# Reading a minibinder interface, one trial at a time

The target was 2-phospho-L-lactate guanylyltransferase from an Acidimicrobiia bacterium. The site centred on an exposed strand, flanked by helices and loops bearing both hydrophobic and charged side chains.

Target sequence: MVKELPLVGIPLKPFGVAKQRLDSRLTASQRSTLGKAVAAHTIAITAEAVCEVVVVTGDPGVAAWGARLGVDSIEEGIPGTGLNGAAASLRDSALQSGRPWLVLHADLPSLSSADVAALLAALARGPVASPSYDGGTTALGASERAGFSYGPGSFHRHLRQLPTATVVIRPGLAFDLDTVADLEAAAKANAWVRAALDSPE

Starting binder, 79 residues: MSKKEQLLALAEILEAMAYMRENKGKIDASEDGDYEFYVPKLGELWEEVEDDIDEEGIDVDSLEDLAEFVLELAEEEDD

This is the structural model for those sequences.
């Protein structure tokens, strides 16, 4: 059993500016609703595991939203550093307390409890990394320092930072919701995704 | 781990990613699509492969094509 409880951080942008690749299909209100629903799904699944989950954000609205779900937040570091800065803030917070850190993407509509359990089991043995379909990074964690280089093609760059990482590839970790095609696949696989689009805010 | 073994593992990773992309929304992780790999220095190898593709001007349009290229590289390596 891991003596130090892992700290899992879920970085979140303001919901009003998220999911812009969906603007040809969804209104701004629908994108915000979808973003909240998928983030809430990811948070709920992760909170079932043996870890502490926090939201990483610089937006007071997101922090308040997370608090209503019973989730604490960590402020991202230097403004304008995006996901890299959010990940660094999580890493630093965890390492200050001697805890493993795990940065987990919020937009994982098919995330399951087994996926999180696999990540945490690997994390107990050493660094862990999971790619998205496109070569990005949907999960990255360790008990040591690492630099962050999120963006297109980030997965192999993160593997250079953590050269002993276990690579975990699972459908719920590889599938992040970004494009219209992703939305259609997510809605087909997950009835709650379809329901979220029909719900009032 | 030999370079050949690392290349074979990279090809398997790329094939797993291609499989996940092709079947997004269809795969039940409890039955399929659960992979773990431990390949030290994989990130350096991956970067070298991408540099080789760029230098040779090879048009790799898909994860499947990239995996095939990596398998060819592995077959050129000594055990």
């Amino acid at each position: 059993m891991v003596k130090e409880l892992p700290l899992v951080g879920i970085p979140l942008k303001p919901f009003g500016v998220a999911k812009q690749r969906l603007d040809s299909r969804l209104t701004a209100s629908q994108r915000s609703t979808l973003g909240k629903a998928v983030a809430a799904h990811t948070i709920a699944i992760t909170a079932e595991a043996v870890c502490e989950v926090v939201v990483v954000t610089g937006d007071p609205g997101v922090a308040a939203w997370g608090a209503r779900l019973g989730v604490d937040s960590i402020e991202e570091g230097i403004p304008g550093t995006g996901l890299n800065g959010a990940a660094a803030s999580l890493r630093d917070s965890a390492l200050q307390s001697g805890r493993p850190w795990l940065v987990l993407h919020a937009d994982l509509p098919s995330l399951s409890s087994a996926d999180v359990a696999a990540l945490l089991a690997a994390l107990a043995r050493g660094p862990v990394a999971s790619p998205s379909y496109d070569g990005g990074t949907t999960a990255l964690g360790a008990s040591e320092r690492a630099g962050f280089s999120y963006g297109p093609g980030s997965f192999h760059r993160h593997l250079r930072q953590l050269p002993t990482a276990t690579v975990v590839i699972r459908p719920g970790l590889a599938f992040d919701l970004d494009t219209v095609a992703d939305l259609e696949a997510a809605a087909k696989a997950n009835a709650w995704v379809r329901a979220a689009l029909d719900s009032p805010e | 781990m030999s370079k050949k073994e690392q290349l074979l593992a990279l090809a398997e990773i790329l094939e797993a990613m291609a499989y996940m992309r092709e079947n997004k929304g269809k795969i039940d992780a409890s039955e399929d699509g659960d992979y773990e790999f431990y390949v030290p220095k994989l990130g350096e190898l991956w970067e070298e492969v991408e540099d080789d593709i760029d230098e040779e001007g090879i048009d790799v349009d898909s994860l499947e094509d990239l995996a095939e290229f990596v398998l060819e590289l592995a077959e050129e390596e000594d055990d």

The binder laid its own strand against the target's T166–R170, with its first helix near the target's I169 and its second near H156 and R160. Throughout, residues numbered below 80 belong to the binder and those above 100 to the target.

All structures and outcomes here were computed, and none was tested experimentally. Each trial modified the incumbent, meaning the best design so far, and was compared with it.

## Trial 1: M20→Q + Y35→K

The interaction made by M20→Q + Y35→K gained predicted strength over the starting design. In the first helix, Q20 retained methionine's contacts with I169, P171 and A174 but not R170. On the strand, K35 gave up tyrosine's packing against I169 while keeping the backbone hydrogen bond to it, which needs no particular side chain. I13 and I27 also lost contacts, so the contacts do not explain the gain. Both substitutions were carried forward.

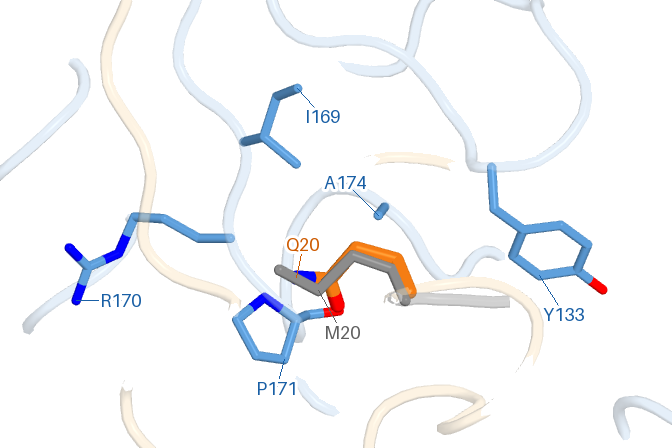
M20→Q near target I169, R170, P171 and A174, with the old side chain gray, the new one orange and target residues blue. These views use one predicted model apiece and draw its polar contacts as dashes; only those that persist from model to model count as bonds in the text.

## Trial 2: L63→F

L63→F improved predicted binding. Leucine, in the third helix, had only grazed Y133, whereas phenylalanine rested against D134 and G135. Glycine leaves its backbone exposed, and a flat ring probably covered that stretch of loop better than the shorter leucine could. F63 joined the incumbent.

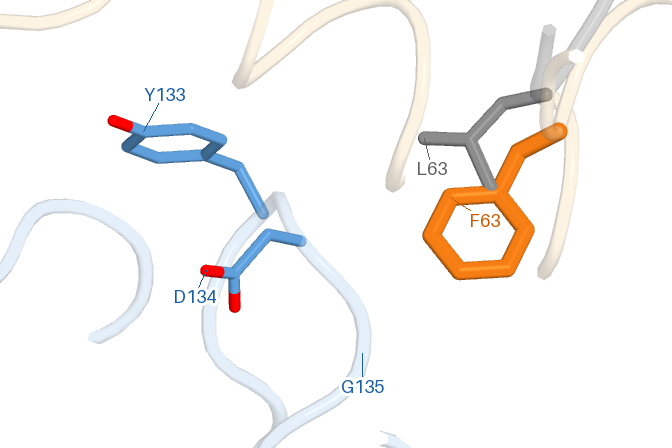
L63→F beside target Y133, D134 and G135.

## Trial 3: I13→V + E36→P

I'd call I13→V + E36→P a heavy loser for predicted binding. The variant could not be placed reliably on the target. I13, in the first helix, had brushed V167 and I169, while E36, on the strand, had formed a salt bridge with R125 and leaned on T166. Proline lacks the charge and suits strands poorly, making it the likelier culprit, though the two substitutions were not separated.

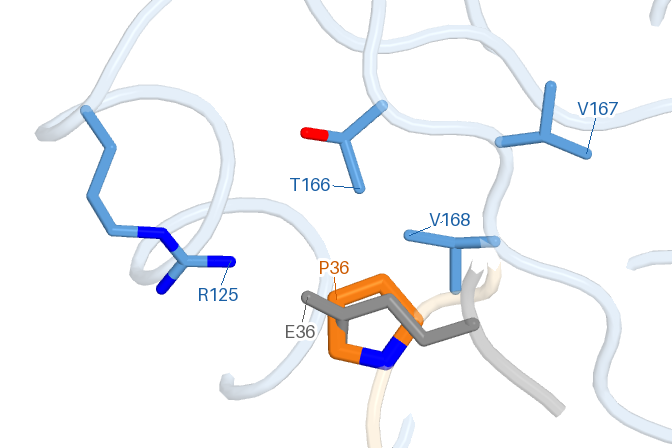
E36→P, overlaid on the earlier pose, with target R125 and T166–V168.

## Trial 4: A16→F + S30→M + D32→Y

With A16→F + S30→M + D32→Y, the modelled binder appeared to bind far less tightly. In the first helix, F16 added A174 to alanine's contact with I169, but the pose shifted and Q20 left I169 and P171. Loop positions 30 and 32 had made no lasting contact before; now M30 skimmed Y133 and F175, and Y32 still found no partner. The bulky F16 may have displaced the helix.

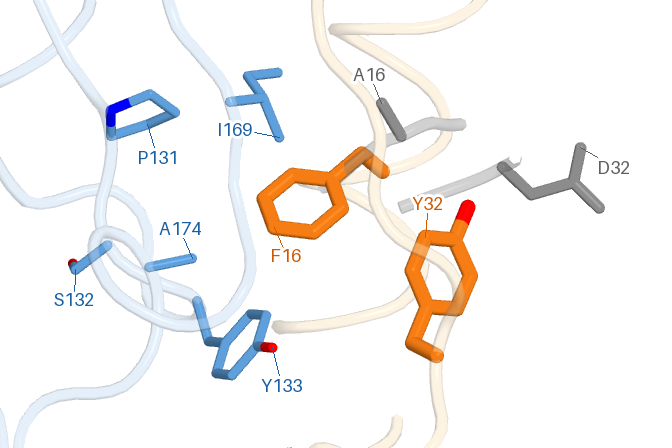
A16→F and D32→Y with target P131–Y133, I169 and A174.

## Trial 5: Y38→F

The interaction made by Y38→F kept roughly the incumbent's predicted strength. Either ring, just past the binder's strand, lay against T164, suggesting that the hydroxyl contributed little. A new contact between I27 and A189 brought no clear benefit, and Y38 stayed.

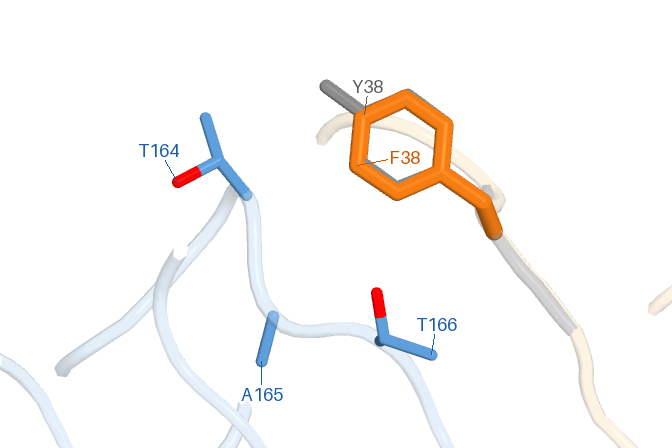
Y38→F beside target T164, A165 and T166.

## Trial 6: Q20→Y + K24→V + G33→F

Q20→Y + K24→V + G33→F greatly weakened predicted binding. Y20 added R170 to glutamine's contacts. In the following loop, V24 kept Y133 and F175 and reached A185, but could not reproduce lysine's salt bridge with D182. F33, like glycine, only skirted I169–P171, and W46 lost F155. The added hydrophobic surface may not have repaid these losses, or replacing glycine may have strained the loop.

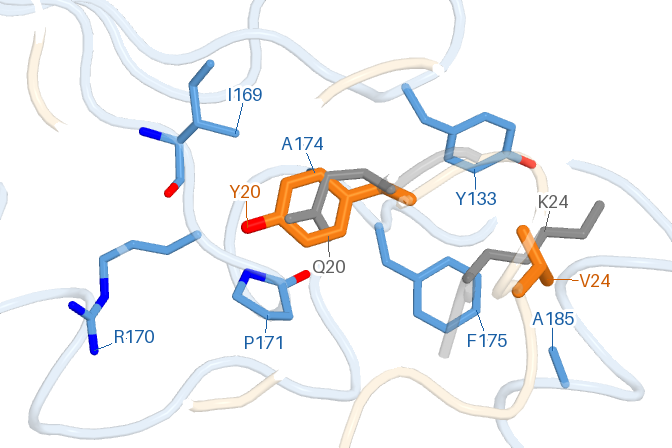
Q20→Y and K24→V with target Y133, I169–P171, A174, F175 and A185.

## Trial 7: K26→R + G33→V + G43→A

I'd call K26→R + G33→V + G43→A a decisive loser in the prediction. No dependable complex emerged. All had been marginal contacts: loop residues K26 and G33 near P171, and G43, in the second helix, near H156, L159 and R160. Glycine allows close approaches and unusual backbone angles, so losing either one might have mattered more than its contacts suggested.

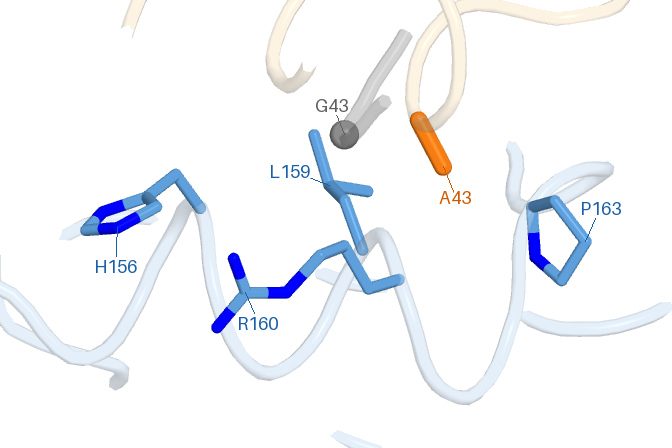
G43→A facing target H156, L159, R160 and P163.

## Trial 8: F37→I + K41→D + E47→D

With F37→I + K41→D + E47→D, the binder appeared to bind more tightly in the model. I37 lost phenylalanine's packing against V167 and I169 but preserved the strand's backbone hydrogen bond to V167. Loop residue D41 likewise kept lysine's backbone bond to P163.

In the second helix, D47 retained the salt bridge with R160 and added side-chain and backbone hydrogen bonds to H156. Elsewhere, I13 and M17 engaged F155 and I13 met V167, while L42 eased away from L159. The shorter acid may have let the helices sit closer, but no substitution can be credited alone. All three entered the incumbent.

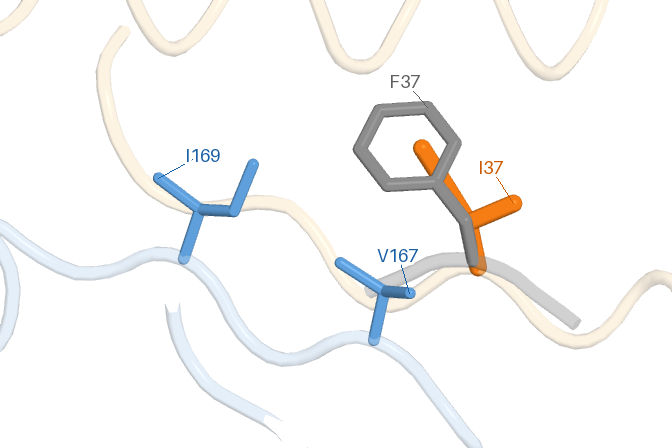
F37→I beside target V167 and I169.

## Trial 9: A16→F + E36→I

The interaction made by A16→F + E36→I lost much of the incumbent's predicted strength. The model found no trustworthy placement. The pair put a large ring where alanine had fitted against I169 and removed the acid that paired with R125. Either could have been responsible.

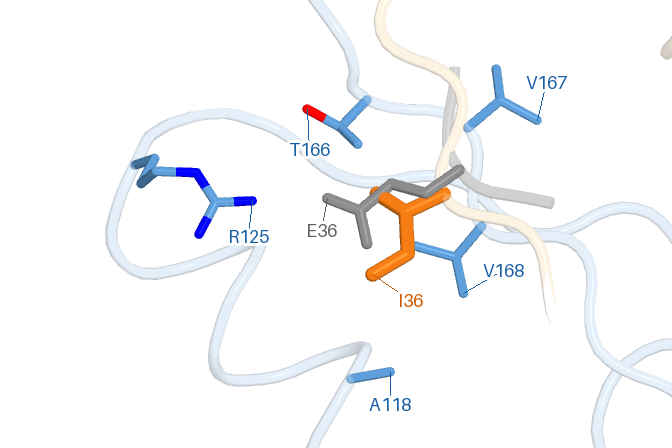
E36→I with target A118, R125 and T166–V168.

## Trial 10: E36→I

E36→I alone sharply weakened predicted binding. Isoleucine generally suits strands, but here it only brushed T166–V168 and could not form glutamate's salt bridge with R125. The damage spread: I13 lost F155, Y38 lost T164, and G43 lost the backbone hydrogen bond it made to H156 in the incumbent. This suggested that the charge pair helped seat the whole binder.

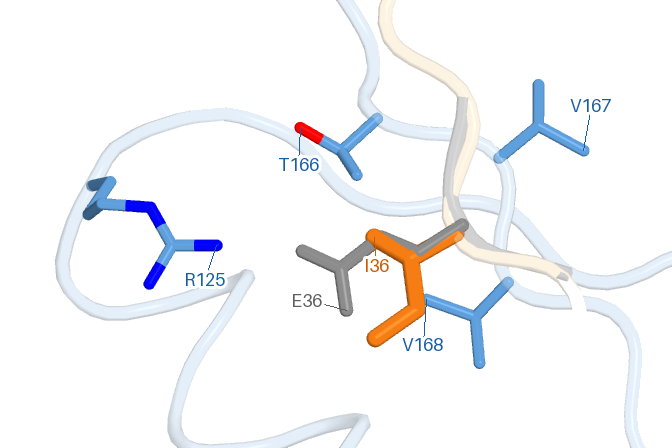
E36→I beside target R125 and T166–V168.

## Trial 11: E36→I + E50→D

I'd call E36→I + E50→D a loser for predicted binding, by a wide margin. The R125 salt bridge was again absent, as were the links from I13 to F155 and G43 to H156. Position 50, in the second helix, scarcely reached H156 with either acid. The previous trial showed that E36→I was enough for a loss this large.

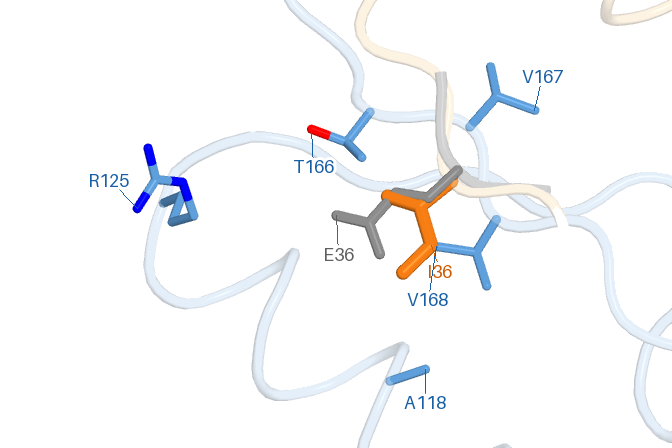
E36→I among target A118, R125 and T166–V168.

## Trial 12: A16→F + K24→P

With A16→F + K24→P, the binder appeared to bind much less tightly in the prediction. In this incumbent, K24 lay along Y133, F175 and A185, without its earlier salt bridge. Proline lost that whole patch, presumably lacking the reach. F16 again added A174, while Q20 moved from P171 and A174 to Y133 and I13 lost F155. The resemblance to trial 4 hinted at crowding by F16.

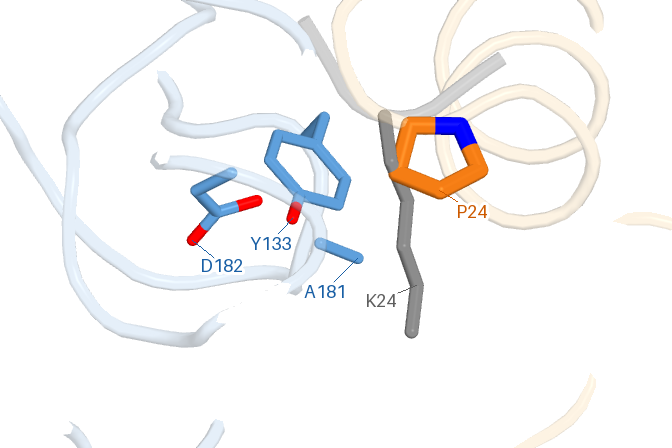
K24→P, with the old binder overlaid on the new pose, near target Y133, A181 and D182.

## Trial 13: S30→M + E36→I

The interaction made by S30→M + E36→I lost predicted strength against the incumbent. I36 again left R125 without its partner, and I13 lost F155. However, M30 touched P171 where serine had made no stable contact, and I27 joined it. That hydrophobic patch may explain why the drop was smaller than with E36→I alone.

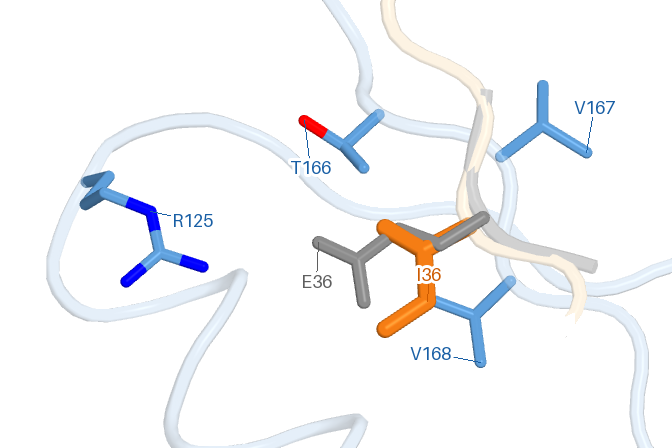
E36→I next to target R125 and T166–V168.

## Trial 14: E50→D

E50→D had essentially no effect on predicted binding. Both acids sat at the fringe of H156, so shortening the side chain changed little. This supported E36→I as the source of the loss in trial 11. The incumbent kept E50.

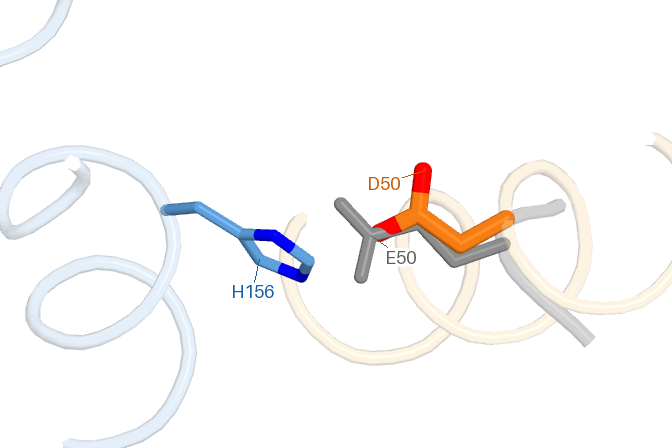
E50→D near target H156.

## Trial 15: E36→W

I'd call E36→W a severe loser for predicted binding. The model could not settle on a bound arrangement. Tryptophan removed the charge facing R125 and added bulk beside T166. Proline, isoleucine and tryptophan differ greatly in shape, so the missing carboxylate was the simplest common explanation.

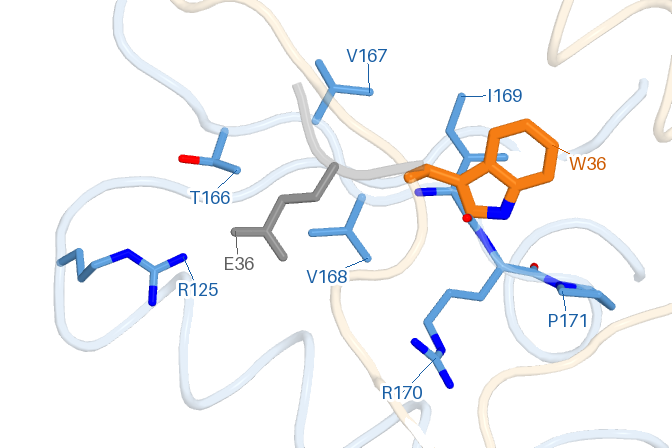
E36→W, overlaid on the earlier pose, with target R125 and T166–P171.

## Trial 16: Q20→Y + L42→F + D47→M

With Q20→Y + L42→F + D47→M, the computed binder appeared to bind far more loosely. Y20 added I169 and R170 to glutamine's contacts, and F42, in the second helix, pressed against H156 and L159, where leucine had only grazed L159. But M47 gave up the R160 salt bridge and the hydrogen bonds to H156. G43 also lost H156, and I13 and M17 lost F155. Extra packing, and a new hydrogen bond from R21 to Y133, apparently could not replace that network.

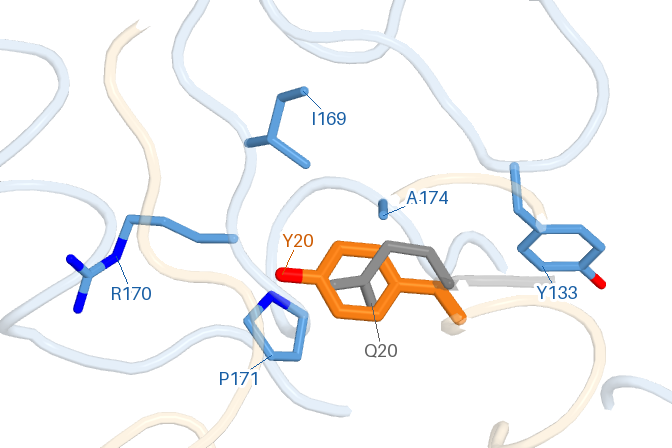
Q20→Y with target Y133, I169–P171 and A174.

## Trial 17: K24→W + L42→F

The interaction made by K24→W + L42→F fell far below the incumbent's predicted strength. No credible docking resulted. Rigid rings replaced a flexible lysine lying along Y133, F175 and A185 and a leucine at the edge of L159. Crowding was plausible, but there were no new contacts to confirm it.

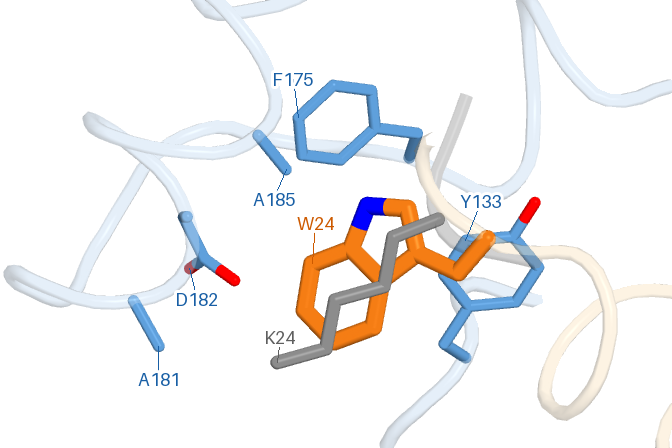
K24→W near target Y133, F175, A181, D182 and A185.

## Trial 18: I13→V + M17→G + D47→E

I13→V + M17→G + D47→E drastically weakened predicted binding. The binder's position became uncertain. I13 had contacted F155 and V167, and M17 had contacted P131 and F155. Trimming both probably hollowed out this hydrophobic patch, and glycine also destabilizes helices. E47 might have disturbed aspartate's bonds to H156, but earlier incumbents had tolerated it, making it a less likely main cause.

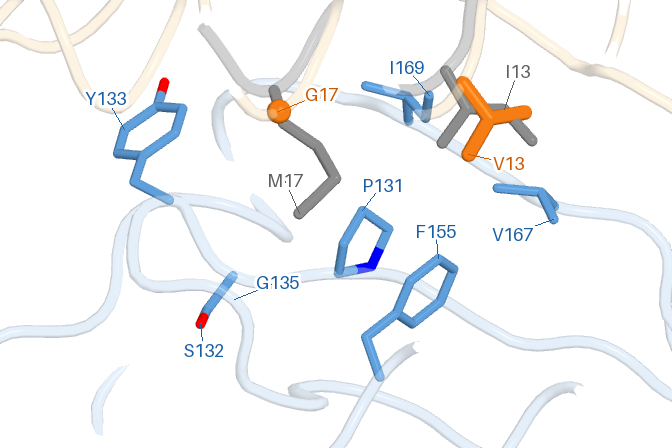
I13→V and M17→G with target P131–Y133, G135, F155, V167 and I169.

## The best design

The overall best came from trial 8 and carried M20→Q + Y35→K + F37→I + K41→D + E47→D + L63→F. Its interface was modelled with confidence, and its predicted binding was far better than the starting design's.

Final sequence: MSKKEQLLALAEILEAMAYQRENKGKIDASEDGDKEIYVPDLGELWDEVEDDIDEEGIDVDSFEDLAEFVLELAEEEDD

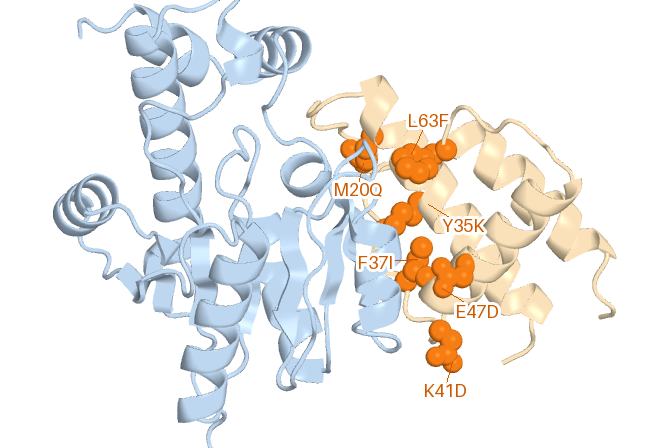
The final complex, with the target pale blue, the binder pale orange and side chains that differ from the start as orange spheres.

## What this target wants

The predictions favored backbone hydrogen bonds from binder positions 35, 37 and 41 to the target's I169, V167 and P163, which survived changes of side chain. They also favored acids facing the target's arginines. E36 opposite R125 had the strongest evidence, followed by D47, which engaged both R160 and H156. D34 paired with R170 but was never varied.

Around these, the preferred design placed hydrophobic I13 and M17 against F155, W46 across F155, H156 and L159, and a small A16 against I169. Q20 met P171 and A174, while the long R21 and K24 lay against Y133. F63 over D134 and G135 was the only gain traced to a single substitution. Either ring served at position 38, and either acid at 50.

The predictions argued most firmly against replacing E36 with an uncharged residue. They also disfavored bulky rings at 16, 20 and 42, replacing K24, G33 or G43, removing the acid at 47, and shrinking 13 or 17, although those changes were tested only in combination. Added packing was a poor trade whenever it came with the loss of a salt bridge.